Side-chain swaps in a minibinder for a phosphate-binding protein

The starting design is a 65-residue minibinder that lays two helices against its target, a phosphate ABC transporter substrate-binding protein from Pseudomonadota.

Target sequence: MATIASAGSIAVITGADGKGVGVSKDEIANIYLGNSSTYGNDITANPVDHSTGSATRKKFLKAVIGKSEQDFARHWSTRRFSGRGNPPKQLSGDSAVKRWVAENPDAIGYIDGKSMDKTVKLLLIIP

Starting design: EEEEEEEEEYRRLREILRENYRGFGEFFSENPDVDERLERLMRERLEELAEAVERLRRRARRRRQ

Modelled complex:
Amino acid sequence: MATIASAGSIAVITGADGKGVGVSKDEIANIYLGNSSTYGNDITANPVDHSTGSATRKKFLKAVIGKSEQDFARHWSTRRFSGRGNPPKQLSGDSAVKRWVAENPDAIGYIDGKSMDKTVKLLLIIP
Amino acid sequence: EEEEEEEEEYRRLREILRENYRGFGEFFSENPDVDERLERLMRERLEELAEAVERLRRRARRRRQ
């Protein structure tokens, strides 16, 4: 069984020039589930995800949304079938997520907390 | 309308700040060897949120008086 130290904290991020200053766990859950496209004072949130199977993704989904990857896929399969949007775009690794949010002002993403650098702004840290 | 939005944003950000203080405590406890540059950056980001909360708190208090 992996230790908590190997799982790491999750940092929810936007670009350093993004408008947001913080996001709640409930707000980020609703954004990733497609229930909301904004947080705070109507700040646009275009979510990006990690690749299926990543440890960071599994931790994020469980801690923030309370779902396994399988349950999350079922949620989005239902929404896509009824024409109610598409799942968040998937990117491969923390570096790709950071580049994307730094280059796309409305994007929101998540990375391992140890991957934080000055190109991104922290909205929430999830232990 | 603007008054309600500011009060709601203050309460929202205050809760987020509280959660971030807890999360940072756990992050540093779990990562005692974290790079000094990363530690400074993380604290700076938390301070930025705290300043935003304080600005909204001051505006809300002025309105109640």

The binder's first helix runs past target Val21 to Ser24 and on to Ile125 and Pro127, while its second lies along target Lys114 to Leu122. All structures and outcomes here are computed predictions, not measurements. Each mutant makes one swap in the current lead, the best design so far, and is compared with it.

1. Does methionine in place of binder Leu49 improve binding, or is it a liability? Result: It is predicted to improve binding. From the second helix, leucine only grazes target Val21, whereas methionine rests against it. Binder Ala52 also reaches Val21, and binder Leu13 gains target Gly22. The longer, flexible side chain probably fits this nonpolar patch more snugly. This mutant becomes the current lead.

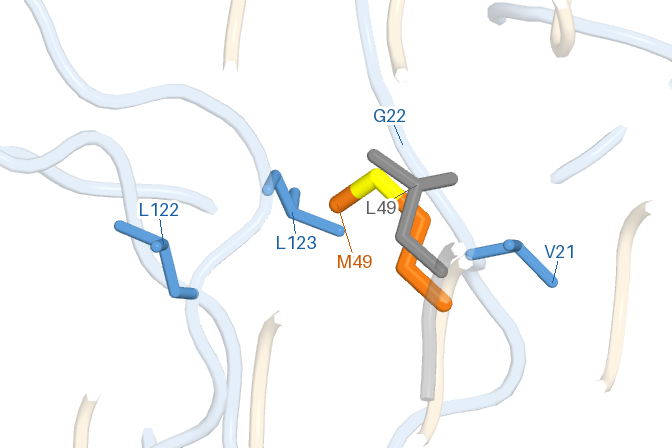
Methionine in place of Leu49, with the old side chain gray, the new one orange, and target Val21, Gly22, Leu122 and Leu123 blue. Only one of the repeated predictions is pictured each time, with dashes for its possible hydrogen bonds; some don't hold up in repeat predictions, and the text doesn't count them.

2. How would glutamate in place of binder Arg40 change the interaction with the target? Result: It likely wouldn't change it. Neither side chain makes lasting contact with the target from this second-helix position, which may be why reversing the charge matters so little. The lead keeps Arg40.

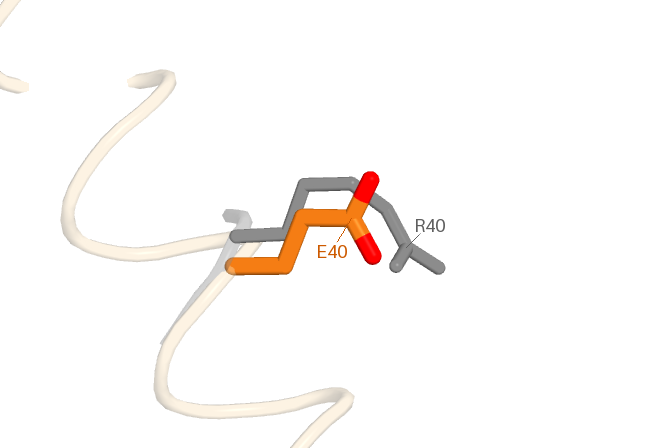
Glutamate in place of Arg40, with no target residue near enough to show.

3. Should we worry that glycine in place of binder Glu15 might wreck binding? Result: No, it is predicted to leave binding about the same. Glycine can destabilize a helix, but this first-helix position stays clear of the target before and after, and no cost appears. Glu15 stays.

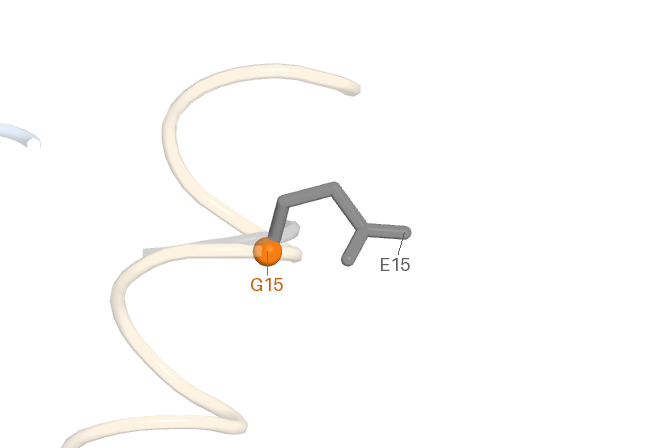
Glycine in place of Glu15, with no target residue in range.

4. Would serine in place of binder Met42 hurt the binder's grip? Result: Yes, predicted binding is far weaker. In the lead, this second-helix methionine only brushes target Ile125. With serine, the binder has no reliably predicted placement, so new contacts cannot be read. Methionine's nonpolar bulk may support the packing of the two helices. The swap is dropped.

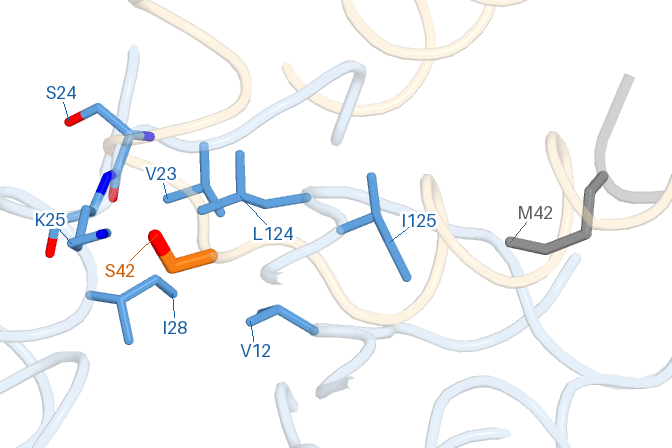
Serine in place of Met42, overlaid on the lead's pose near target Val23, Ser24, Leu124 and Ile125.

5. Does glutamine in place of binder Ile16 make this a weaker binder? Result: Yes, much weaker in the prediction. Isoleucine, on the first helix, lies against target Gly22, Val23 and Ser24. Glutamine keeps those contacts and adds hydrogen bonds to Glu27 and the Val23 backbone, but binder Arg12 loses its hydrogen bond to Gly22. The new bonds apparently cannot repay burying a polar group and disturbing a neighbor. Ile16 stays.

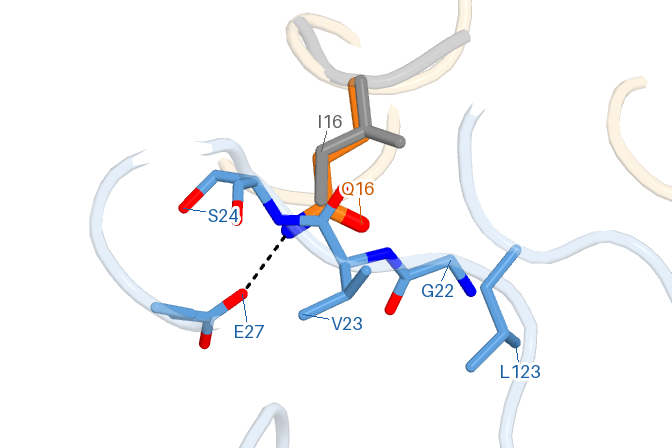
Glutamine in place of Ile16, beside target Gly22, Val23, Ser24 and Glu27.

6. True or false: tryptophan in place of binder Met49 weakens binding. Result: True, it is predicted to become far weaker. Like methionine, tryptophan touches target Val21, and it adds a hydrogen bond to that residue's backbone and contacts with Leu122 and Leu123. However, binder Arg45 loses its hydrogen bond to the target Lys118 backbone, and binder Leu13 leaves Gly22. The site seems to welcome methionine's reach but not a broad, rigid ring. Met49 stays.

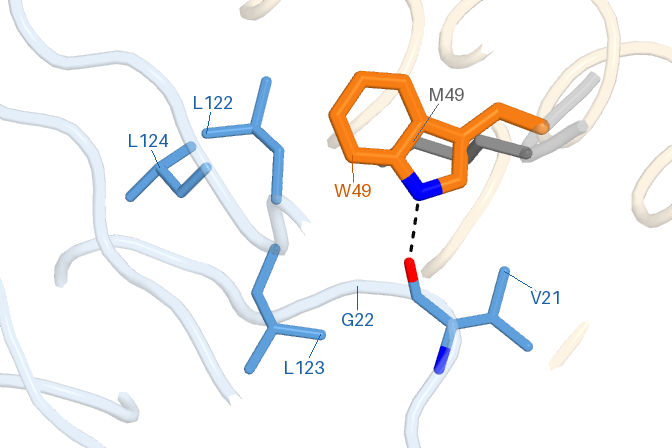
Tryptophan in place of Met49, near target Val21, Leu122 and Leu123.

7. Does tyrosine in place of binder Leu13 improve binding, or is it a liability? Result: It is a predicted liability. Tyrosine keeps leucine's contacts with target Val21 and Gly22 and extends to Gly40. Next door on the first helix, Arg12 loses both its salt bridge to target Glu27 and its hydrogen bond to Gly22, suggesting that the ring crowds it out. The lead keeps leucine.

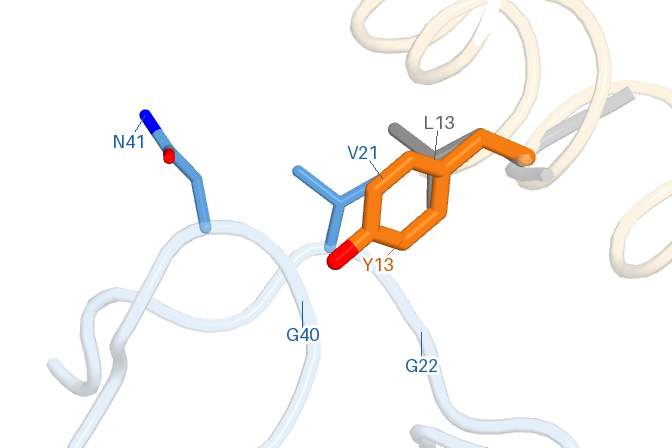
Tyrosine in place of Leu13, with target Val21, Gly22, Gly40 and Asn41.

8. How would lysine in place of binder Leu41 change the interaction? Result: It is expected to weaken it greatly. Leucine, on the second helix, covers target Met116, Asp117 and Lys118, while lysine touches only Lys118, a like charge. Binder Arg45 also trades its backbone hydrogen bonds to Lys118 and Val120 for others and ends up near the positive target Lys121. Lost nonpolar packing and charge repulsion probably both contribute. Leu41 stays.

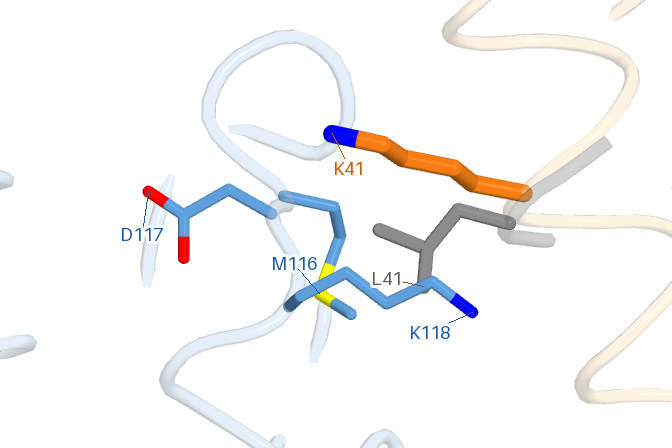
Lysine in place of Leu41, facing target Met116, Asp117 and Lys118.

9. Is there reason to fear that tyrosine in place of binder Gly23 might wreck binding? Result: Yes, binding is predicted to worsen sharply. Glycine, in the first helix, just skims target Ile125 and Pro127. Tyrosine presses on both and on Ser9, but binder Glu26 loses Pro127, and binder Phe27 loses Gly113 and Lys114. The ring may act as a wedge where the helix needs to lie close. Gly23 stays.

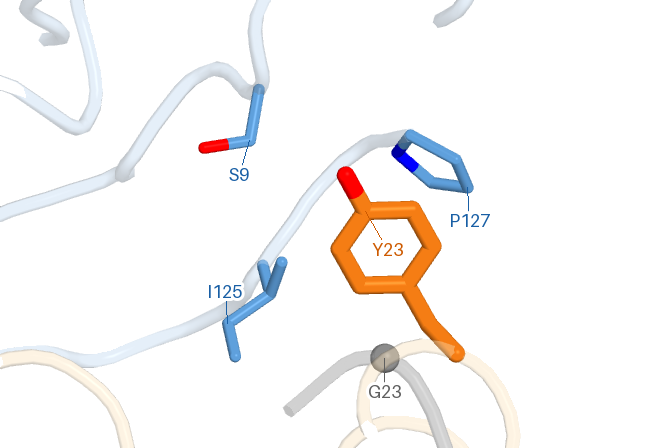
Tyrosine in place of Gly23, next to target Ser9, Ile125 and Pro127.

10. Would isoleucine in place of binder Leu38 hurt the binder's grip? Result: No, modelled binding holds steady. Leucine touches target Lys114 and Met116 from the second helix, and isoleucine keeps only Lys114. Binder Val34 takes over from Asn31 against Lys114, and binder Met42 settles on Ile125, so the small changes plausibly cancel. The lead keeps Leu38.

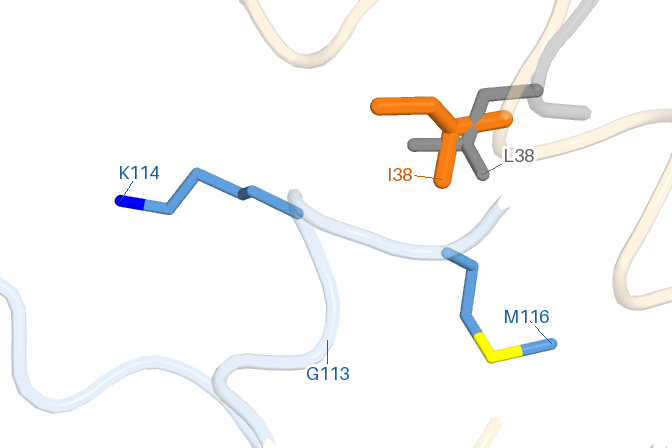
Isoleucine in place of Leu38, near target Gly113, Lys114 and Met116.

11. Does threonine in place of binder Glu30 make this a weaker binder? Result: No, predicted binding is essentially unchanged. Neither residue holds on to the target from the end of the first helix, so the charge here seems dispensable. The swap is not carried forward.

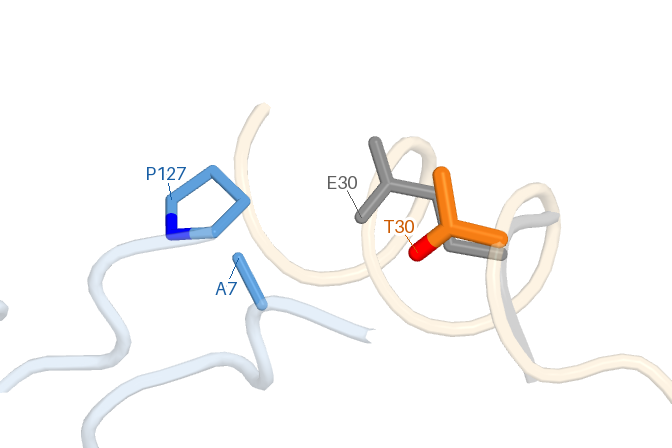
Threonine in place of Glu30, with target Ala7 and Pro127.

12. True or false: glycine in place of binder Leu13 weakens binding. Result: True, it is computed to be weaker. Leucine's contacts with target Val21 and Gly22 disappear, and glycine offers nothing in return. Together with the tyrosine mutant, this suggests the position needs a medium-sized nonpolar side chain. Leu13 stays.

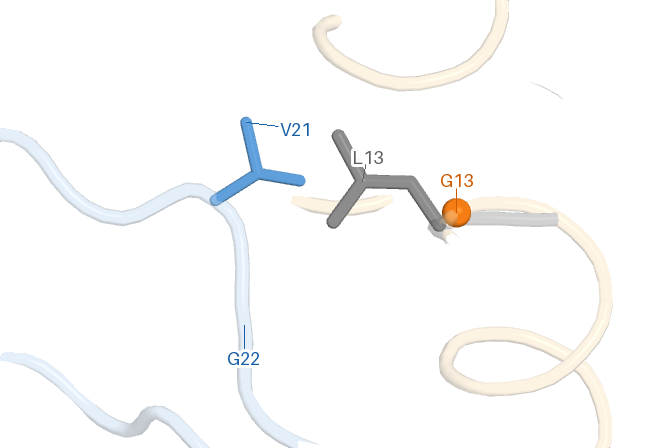
Glycine in place of Leu13, opposite target Val21 and Gly22.

13. Does leucine in place of binder Phe24 improve binding, or is it a liability? Result: It is predicted to improve binding. Both side chains only graze target Ile125, so their own contacts don't explain the gain. One helical turn away, however, binder Asn20 gains a hydrogen bond to the target Leu123 backbone. The smaller residue may let the first helix seat better. This mutant becomes the current lead.

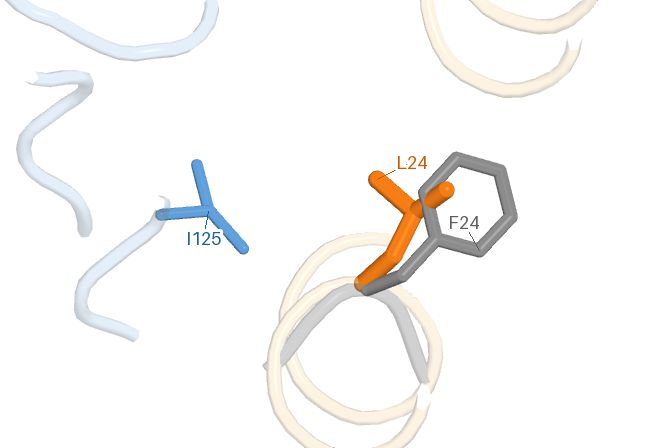
Leucine in place of Phe24, beside target Ile125.

14. How would leucine in place of binder Arg37 change the interaction? Result: It likely wouldn't change it. This second-helix position has no steady contact with the target either way, so the added nonpolar surface presumably has nothing to cover. Arg37 stays.

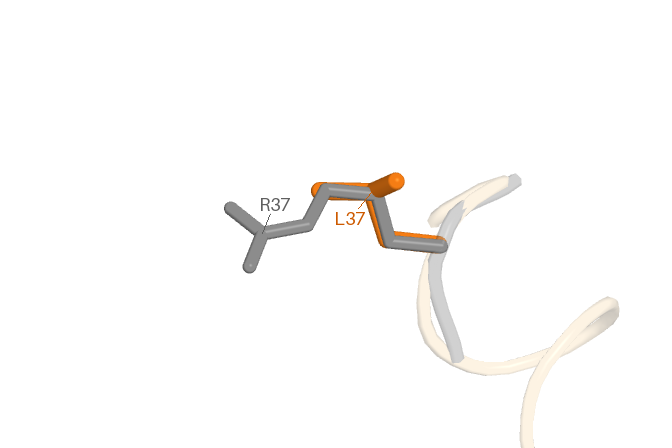
Leucine in place of Arg37, with no target residue close enough to draw.

15. Should we worry that histidine in place of binder Asn20 might wreck binding? Result: Yes, predicted binding is far worse. Asparagine touches target Leu124 and Ile125 and hydrogen-bonds to the backbone at Leu123 and Ile125. Histidine keeps the packing and adds Leu122, but forms neither bond. Asparagine's small amide, both donor and acceptor, seems to match this exposed strand edge in a way the ring cannot. The lead keeps Asn20.

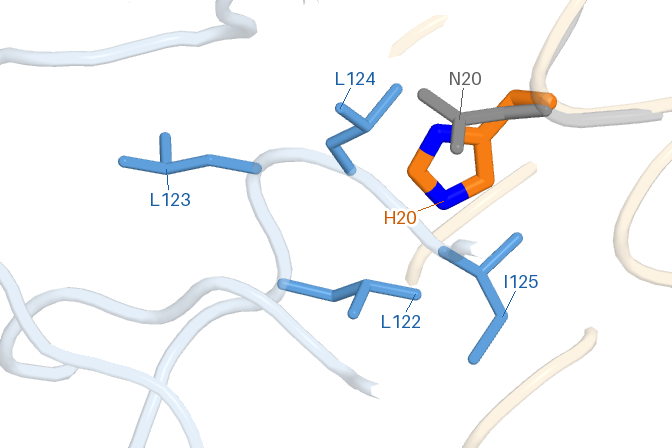
Histidine in place of Asn20, along target Leu122 to Ile125.

16. Would arginine in place of binder Gly23 hurt the binder's grip? Result: Yes, it is predicted to weaken binding greatly. Arginine leans on target Ile125 and Pro127, which glycine only skims, and binder Asn20 loses its hydrogen bond to Leu123. As with tyrosine, a large side chain here costs the neighbors their contacts, pointing to a lack of room. Gly23 stays.

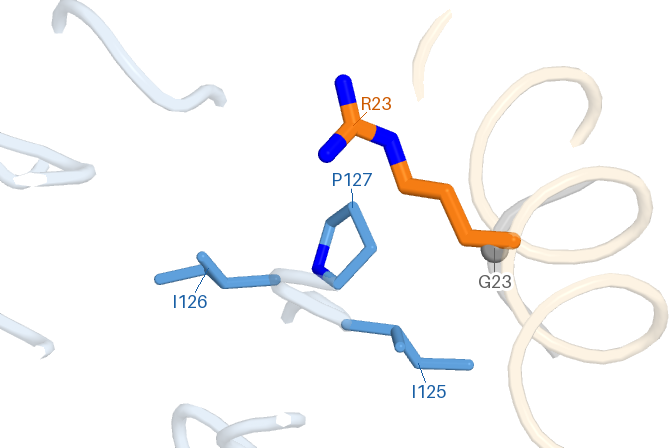
Arginine in place of Gly23, near target Ile125, Ile126 and Pro127.

The best design overall is mutant 13, which carries methionine in place of Leu49 and leucine in place of Phe24. It is predicted to bind far better than the starting design, with a confidently modelled interface.

Final design: EEEEEEEEEYRRLREILRENYRGLGEFFSENPDVDERLERLMRERLEEMAEAVERLRRRARRRRQ

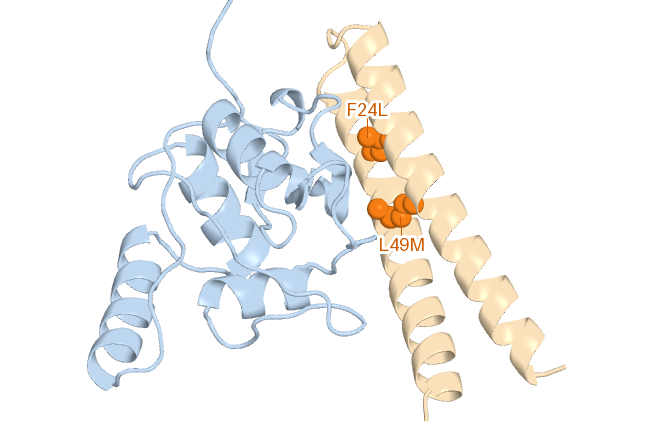
The final complex, with the target pale blue, the binder pale orange, and the changed side chains Leu24 and Met49 as orange spheres.

So what does this target want? The predictions favor well-fitted nonpolar side chains over target Val21 to Ser24: leucine at binder position 13, isoleucine at 16 and methionine at 49. They also favor Leu41 over target Met116 to Lys118, leucine or isoleucine at 38, Met42 nearby, and leucine over phenylalanine at 24.

The favored polar contacts go mostly to the target's backbone. Binder Asn20 bonds to Leu123 and Ile125, Arg45 to Lys118 and Val120, and Arg12 to Gly22, with a salt bridge to Glu27 as well. Neither arginine is swapped directly, but several mutants with weaker predicted binding disturb them.

The predictions argue against large side chains at binder position 23, aromatic rings at 13, 20 and 49, glycine at 13, and polar or charged replacements at 16, 41 and 42. Positions 15, 30, 37 and 40 each tolerate the swap tried, without gain. Throughout, an added contact is a poor bargain when it costs neighboring residues their hold on the target.